# Fitting a nanobody to the charged β-sheet of a DUF4097 protein

A β-sheet covered in charged side chains poses an awkward chemical problem. Each charge that a binder covers gives up some of its water and needs a partner in return, while exposed hydrophobic surface is scarce. The target here, a DUF4097 domain-containing protein from Symbiobacterium thermophilum, presented such a site, with basic and acidic residues interspersed with a few aliphatic and aromatic ones.

Target sequence: MTATETGFQLETDRRFDWSDLAVHVTLFLPKGHTYHLETRTGNGNIRIEGIDLDDGTAKSGNGRITVLDVAADRLYLKSGNGSVDVEGDVADLEATTGNGSLRVVPLGRRSERIQLKTGNGPAAIDTGRLSRAVGVFIDAHTGMGSVSVNRSDLVYELDERNIGYKHVIAHTEGYDRAEQKVDIRVRTGLGSISVE

Starting nanobody (VHH): EVKLVESGGGLVQPGGSLRLSCAASGSLSSFLLVGWYRQTPGKQRDLVADILYNGYTGYGDSVKGRFTISRDNTKNTVYLQMNSLKPEDTAVYYCYGVQKGSAPYWGQGTQVTVSS

A model of the two together, with the target as the first chain:
């Protein structure tokens, strides 16, 4: 592992001894700095907590990715078979998994774009931490599953409930006039979508 | 009245390319979302690609990396560049769009056939 003036890269080398072996790497970084993060593992979990990023990338083949209390300009998260959980203030967030769940809780100060995609699994976004003044745009599409949107302040522009797919496009009533806006796009192949 | 008109479909060999166009008769900038669905006989329409009013794009899993959606607001046209075409891409491709306060708009569809 190597840290640089503007970032660091983390790559774990999993030794094959037996199926229960894990390698745990913990980095403690100075506060007051903004980092560039790139981390990649085959089977290990990735946890990012309590730091400021300009640009971050975390990829795991089979592990869970957890992001807590992170402020970032851009964050790209990908797992093949693990879940991705994010609670933070990320301006441009993209999270993808093949066979896992996605859960995002935007904290609202910098969020502008959230893009979630899972092949097989649910995706959930909890907008309850956003100020009511934040304009929210929702575009949710599932190939098979339900779409549940539990906000009463939405105008629906599209609400298609076809036998195969569901597609919901909705936004807050004052979206056009809002000074702060977040655009949320969620796609699942086989899995339900929940927006609160 | 706004209309969406597709063009550019046709017959192509596997590994070939096609570019689909979707022309809007009104202002494309008034659409929240524009994109492409495709449908094979006996199946439901599948999302191929779409683009939001702010430029954000999305792709179906089977086309990601091979297809590129773009739009040109000055020409009121949405494009779908389809590269490395496979027989499984054979379908009728529909342009669609969503505006505030109206039902979705659908184009008439254009046939794409990938066959040797």
């Amino acid at each position: 592992m190597t840290a640089t003036e503007t970032g660091f890269q983390l790559e774990t080398d999993r030794r094959f001894d037996w199926s229960d072996l894990a390698v745990h790497v913990t980095l403690f970084l100075p506060k007051g700095h903004t980092y560039h993060l790139e981390t990649r593992t085959g089977n290990g979990n990735i946890r990012i907590e309590g730091i400021d990023l300009d640009d971050g990338t975390a990829k795991s083949g089979n592990g869970r990715i957890t992001v807590l209390d992170v402020a970032a300009d851009r964050l790209y998260l990908k797992s093949g078979n693990g879940s991705v959980d994010v609670e933070g203030d990320v301006a441009d967030l993209e999270a993808t998994t093949g066979n896992g769940s996605l859960r995002v809780v935007p904290l609202g100060r910098r969020s502008e774009r959230i893009q979630l995609k899972t092949g097989n699994g649910p995706a959930a976004i909890d907008t309850g931490r956003l100020s009511r003044a934040v304009g929210v745009f929702i575009d949710a599409h599932t190939g098979m599953g339900s779409v549940s949107v539990n906000r009463s302040d939405l105008v629906y522009e599209l609400d298609e409930r076809n036998i195969g797919y569901k597609h919901v496009i909705a936004h807050t009533e004052g979206y056009d006039r809002a000074e702060q806006k977040v655009d949320i796009r969620v796609r699942t192949g086989l899995g339900s979508i929940s927006v609160e | 009245e706004v209309k969406l008109v597709e063009s550019g479909g046709g017959l192509v060999q596997p590994g070939g390319s096609l570019r689909l166009s979707c022309a809007a008769s009104g202002s494309l900038s008034s659409f929240l979302l524009v994109g492409w669905y495709r449908q094979t006989p006996g199946k439901q329409r599948d999302l191929v690609a779409d683009i939001l009013y702010n430029g954000y794009t999305g792709y179906g899993d089977s086309v990601k990396g091979r297809f590129t959606i773009s739009r040109d607001n000055t020409k009121n046209t949405v494009y779908l560049q389809m590269n490395s075409l496979k027989p499984e891409d054979t379908a009728v491709y529909y342009c669609y769009g969503v505006q505030k306060g109206s039902a979705p708009y659908w184009g008439q569809g254009t046939q794409v056939t990938v066959s040797s």

All structures and effects on binding here are a prediction model's presumably reasonable guesses, not measurements. Residues are numbered sequentially along each chain, without an antibody numbering scheme.

At the start, the binder's CDR2 lay against target R113, K117, F137, Y175, D183 and R185. CDR1 and CDR3 both met target E157 and I169, and CDR3 also reached target L158, H167 and D176. Each trial mutated the template, meaning the best design so far, and was judged against it.

## CDR1 and CDR3 beside target E157

Trial 1 made L32K, and predicted binding was reduced. The binder's L32, in CDR1, had rested against target E157. A lysine might seem a natural partner for that glutamate, but the model could not place the mutant reliably, so no new contact could be assigned.

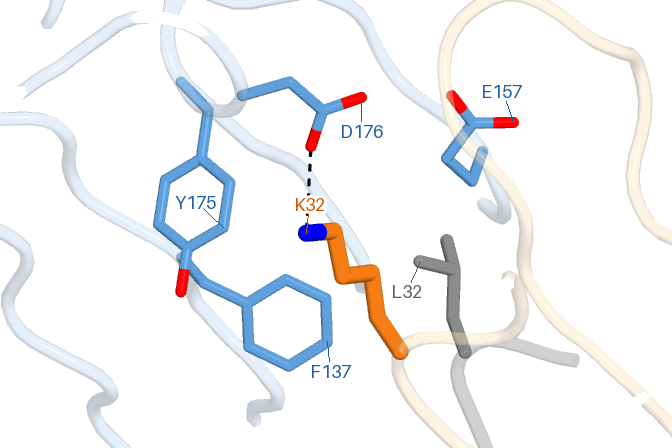
Binder L32K near target F137, E157, Y175 and D176, with the old side chain in gray, the new one in orange and target residues in blue. The close-ups each come from a single predicted structure, whose polar contacts are dashed; the text follows the consensus of the predictions, so the two can differ.

In trial 2, K100H was disfavored by the calculation. The binder's K100, in CDR3, had lain along target E157 and formed a salt bridge with target D176. The mutant had no dependable bound structure, but histidine is shorter and mostly uncharged at neutral pH, so it probably could not preserve that bridge.

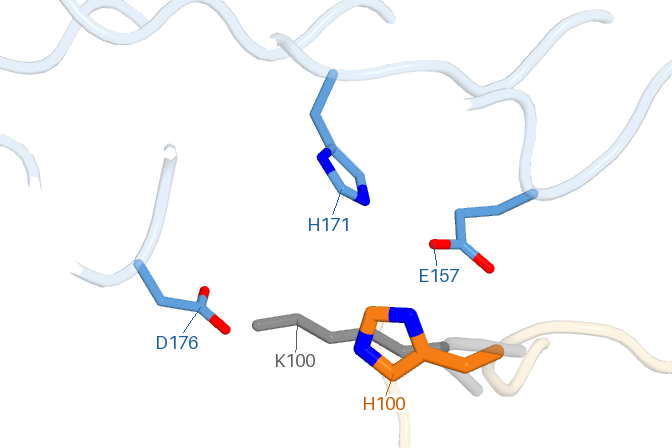
Binder K100H with target E157, H171 and D176.

Trial 3 tried K100T, and computed binding went down. Its docking was also uncertain. Threonine is small, branched and neutral, with neither the reach nor the charge that lysine had offered target D176.

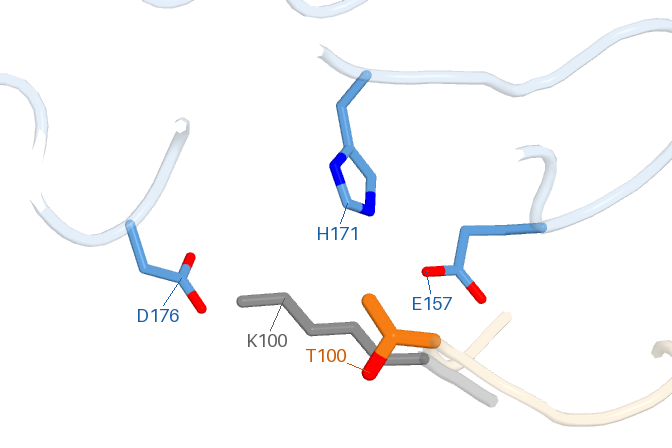
Binder K100T laid onto the template's pose, near target E157, H171 and D176.

## CDR2 and its neighbors around target F137 and R185

G58R+G101P, in trial 4, made the nanobody less likely to bind, by the model. Binder G58 in CDR2 had only grazed target R185, as G101 in CDR3 had grazed target E157. No trustworthy complex emerged. Arginine may have been repelled by the target's arginines, or proline may have strained the loop, but the two effects could not be separated.

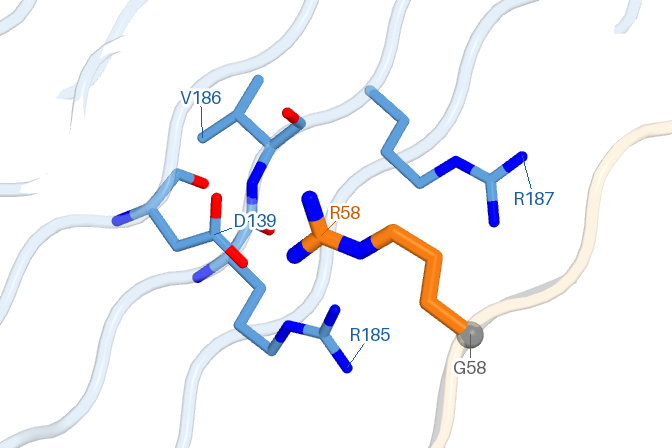
Binder G58R laid onto the template's pose, with target D139, R185 and R187.

Trial 5 combined L32M+D50Y, which was expected to hurt. Binder D50, in CDR2, had sat near the like charge of target D139 but also formed a salt bridge with target R185. Tyrosine would remove the attraction along with the repulsion, while methionine altered the side chain beside target E157. The model settled on no clear arrangement, leaving the cause open.

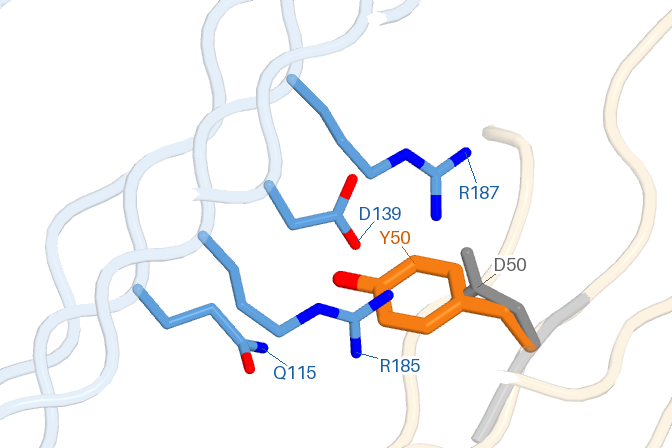
Binder D50Y laid onto the template's pose, among target Q115, D139, R185 and R187.

With L32N+Y53F in trial 6, predicted binding fell. Binder Y53, in CDR2, had both touched and hydrogen-bonded to target Y175. Phenylalanine lacks tyrosine's hydroxyl, and asparagine replaced the leucine against target E157 with a smaller, polar group. Either could have mattered, and the mutant's contacts were too uncertain to read. The starting design remained the template.

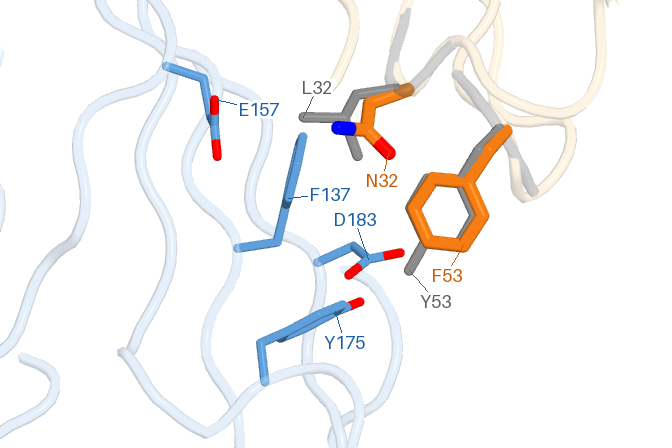
Binder L32N+Y53F laid onto the template's pose, with target F137, E157, Y175 and D183.

Trial 7 made Y56W, and predicted binding was greatly improved. The binder's tyrosine, in CDR2, had leaned on target R113. Tryptophan kept that contact and spread across target Q115, D183 and R185 as well. Long polar side chains have methylene stems and flat end groups against which a broad ring can lie, so the indole probably gained packing without adding a charge that needed a partner. This design became the template.

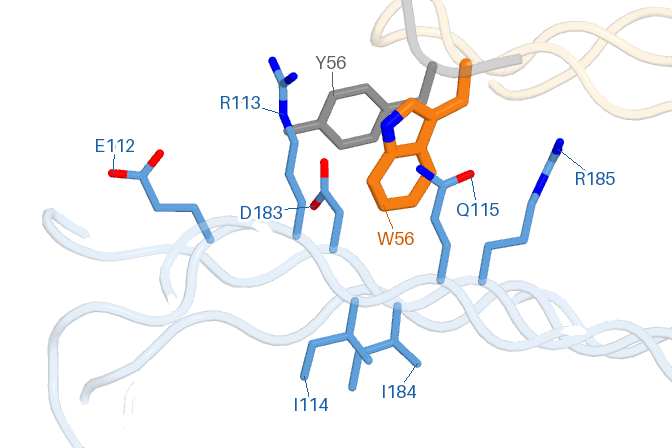
Binder Y56W with target residues including R113, Q115, D183 and R185.

Trial 8 applied L32K to the new template, and computed binding dropped sharply. Leucine had still been resting on target E157, whereas the lysine variant could not be docked with any certainty. The binder's new tryptophan evidently did not make this CDR1 mutation tolerable.

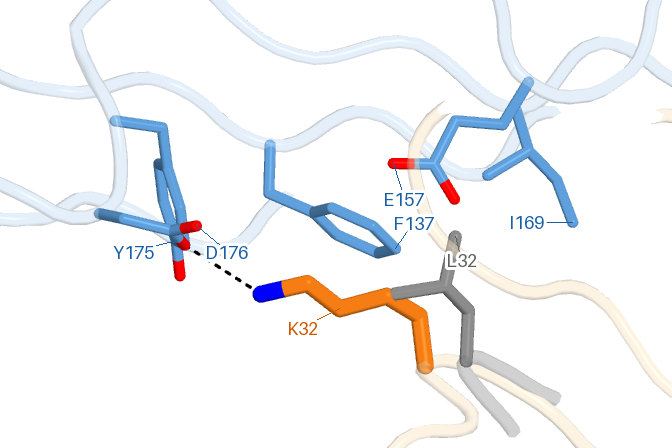
Binder L32K with target F137, E157, I169, Y175 and D176.

In trial 9, L32K+L52F was strongly disfavored by the calculation. The nanobody shifted, and its residue 32 left target E157 to lie against F137 and Y175, with a hydrogen bond to Y175 and a salt bridge to D183. Binder F52, in CDR2, kept leucine's contact with target F137 and added D183 and R185. Elsewhere, binder R45 paired with target E160, but the hydrogen bonds from binder Y37 to target H141 and from binder Y53 to target Y175 were lost. The new contacts apparently did not repay the disruption.

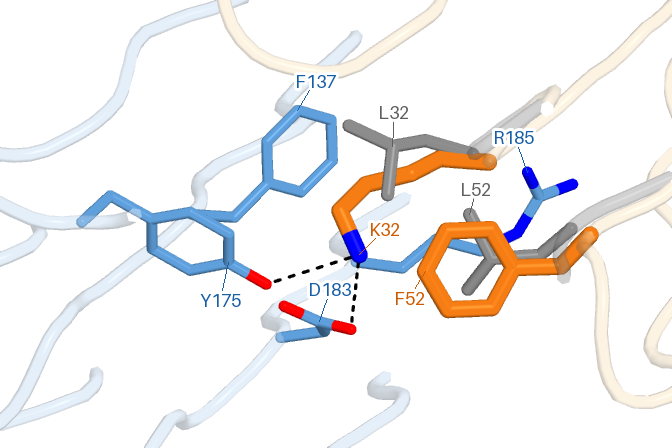
Binder L32K+L52F near target F137, Y175, D183 and R185, with the old binder laid onto the new pose.

Trial 10 tested L52F+T57A, and the design was much less likely to bind, by the model. Binder L52 had sat against target F137, while T57, also in CDR2, had only brushed target R185. A rigid ring may fit less well than leucine here, but without a reliable structure or separate tests, neither mutation could be blamed.

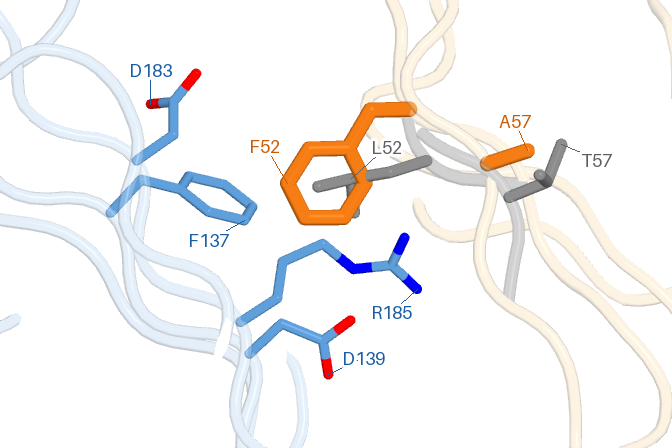
Binder L52F+T57A with target F137, D139, D183 and R185.

## The CDR3 loop and target D176

Trial 11 introduced S102H+A103P, and computed binding went up. Binder residue 102 only skimmed target E157 before and after, and residue 103 had no lasting target contact in either form, so the contacts did not explain the gain. Proline may have steadied the loop, although neither mutation was tested alone. Both joined Y56W in the template.

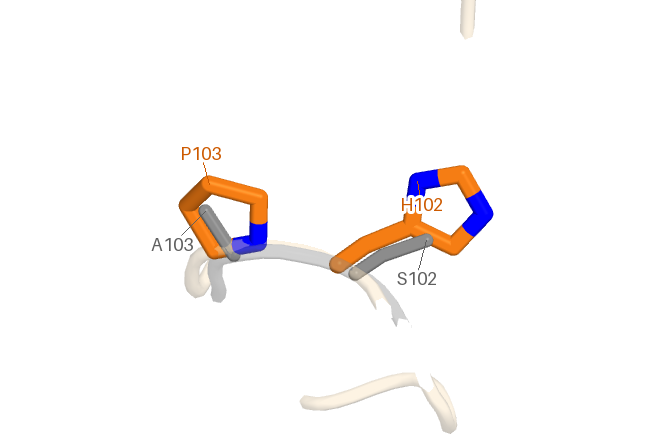
Binder S102H+A103P, with no target residue close enough to be drawn.

L52F+K100L, in trial 12, greatly reduced predicted binding. In the template, binder L52 touched target F137 and D139, and binder K100 still lay on target E157 and paired with D176. Leucine could not form that salt bridge, but the model gave no credible placement from which to judge either new side chain.

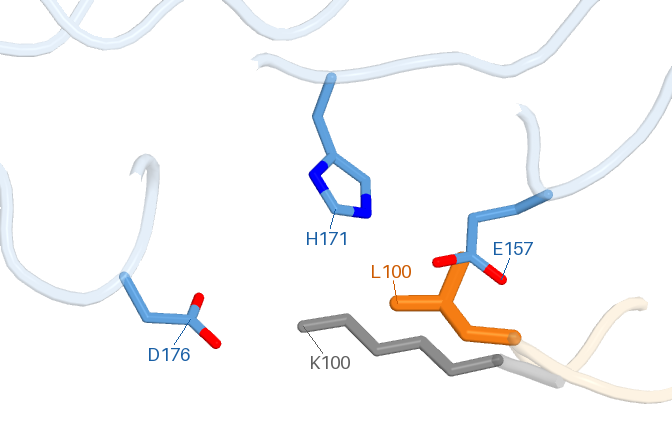
Binder K100L laid onto the template's pose, beside target E157, H171 and D176.

Trial 13 made K100L alone, which was expected to hurt badly. The leucine touched target H171 and D176 but offered the aspartate no countercharge. Binder L32 moved from target E157 to F137 and Y175, and binder Y37 switched its hydrogen bond from target H141 to H167. Together with the histidine and threonine results, this suggested that lysine's length and charge helped hold the surrounding interface in register.

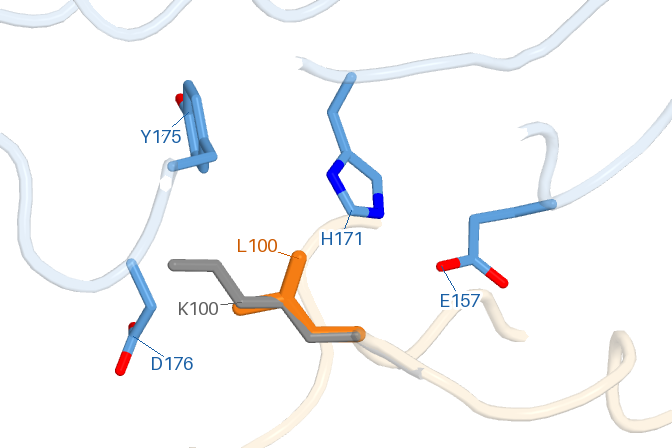
Binder K100L near target E157, H171, Y175 and D176, with the old binder laid onto the new pose.

## The basic patch at target K117 and R187

In trial 14, G58D lowered computed binding. Where the binder's glycine had scarcely met target R185, aspartate hydrogen-bonded to target Q115 and formed salt bridges with K117 and R187. However, the binder's framework residue D61 lost its own bridge to target K117. The new carboxylate may have partly displaced an existing partner while paying to shed water near binder D50, another acid. The mutation was not kept.

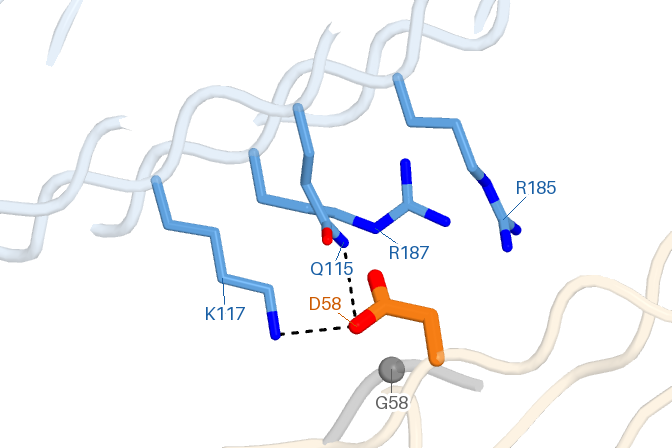
Binder G58D with target Q115, K117, R185 and R187.

## The loops between target E157 and Y175

Trial 15 paired L32K+K100L, and the calculation disfavored it. Binder K32 left target E157 for F137 and Y175, hydrogen-bonding to Y175 and forming a salt bridge with D183. Binder L100 settled against target F137, H171 and Y175, without the bridge to D176. Binder R45 gained a bridge to target E160, but binder L33 lost target I169 and binder L52 lost target F137. As in trial 9, attractive new contacts seemed to come at the expense of established ones.

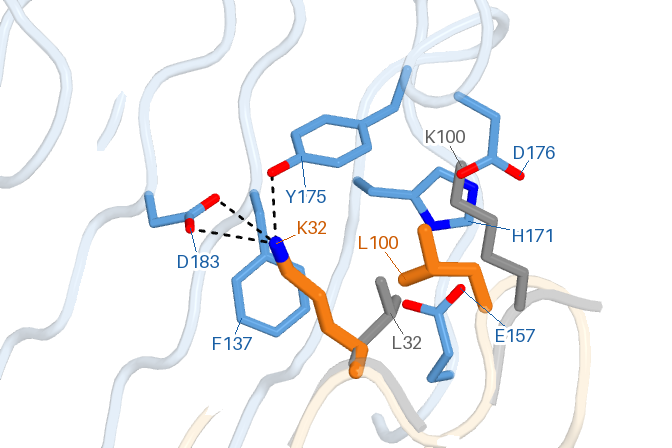
Binder L32K+K100L near target F137, E157, H171, Y175, D176 and D183, with the old binder laid onto the new pose.

L32K by itself, in trial 16, left the design far less likely to bind, by the model. This time the lysine did form a salt bridge with target E157, where leucine had simply rested. Meanwhile the binder's CDR3 lost the K100 bridge to target D176, the G101 backbone hydrogen bond to target E157 and the P104 contact with target L158. Across these trials, leucine appeared to suit position 32 because it fitted without disturbing its neighbors.

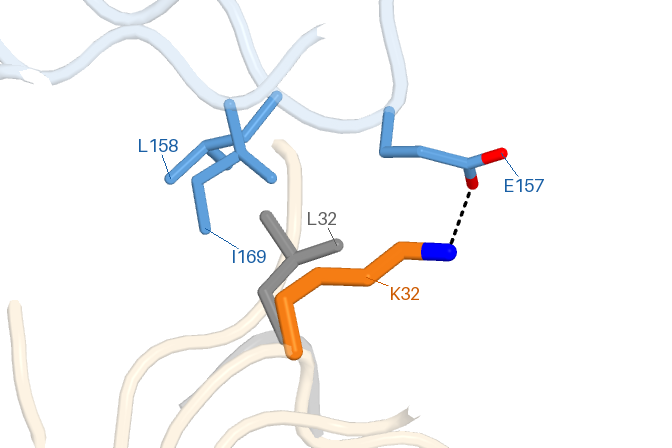
Binder L32K near target E157, L158 and I169, with the old binder laid onto the new pose.

Trial 17 made Q99R+K100L, and predicted binding fell steeply. The binder's arginine, like the CDR3 glutamine it replaced, made only glancing contact with target E157. Binder L100 again touched target H171 and D176 without a salt bridge, and binder L32 and Y37 changed partners much as in trial 13. A positive charge one position away did not appear to substitute for K100.

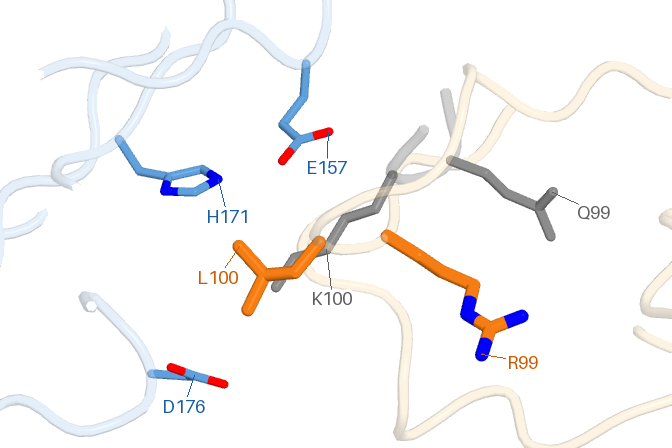
Binder Q99R+K100L with target E157, H171 and D176.

## The whole interface

The best design was the template from trial 11, carrying Y56W+S102H+A103P. Its predicted binding was greatly improved over the start, and its interface was modelled with confidence.

Final sequence: EVKLVESGGGLVQPGGSLRLSCAASGSLSSFLLVGWYRQTPGKQRDLVADILYNGWTGYGDSVKGRFTISRDNTKNTVYLQMNSLKPEDTAVYYCYGVQKGHPPYWGQGTQVTVSS

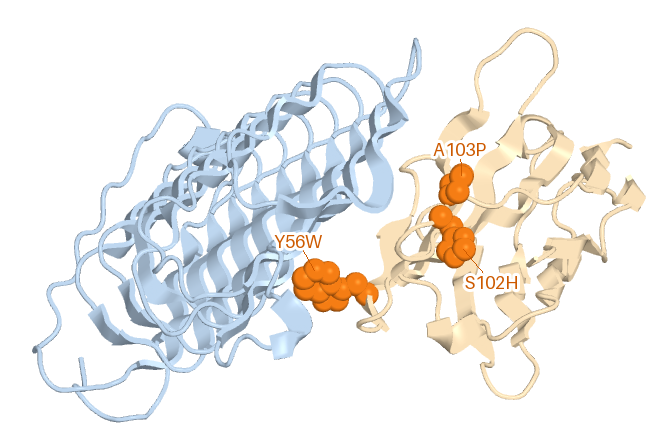
The final complex, with the target in pale blue, the binder in pale orange and the side chains of Y56W+S102H+A103P as orange spheres.

The predictions favored a broad aromatic at binder position 56, lying across target R113, Q115, D183 and R185. They also favored a long, positive side chain at 100 to reach target D176, and leucine at 32 beside target E157. Binder H102 and P103 were favored as a pair, for reasons the contacts did not reveal.

Around these, binder L33, L52, V98 and P104 covered the target's hydrophobic F137, L158 and I169. Binder Y37, Y53, N54 and Y96 supplied hydrogen bonds, while D50 and D61 paired with the target's basic residues. These supporting positions were never mutated singly, so their preferences were less certain.

By the model, the changes to avoid were lysine at binder position 32, neutral replacements at 100 and aspartate in place of glycine at 58. Arginine at 58 and phenylalanine at 52 were also disfavored, though tested only in combinations. On this charged sheet, the calculation favored extending the packing while preserving existing charge pairs, and disfavored new salt bridges that displaced established contacts.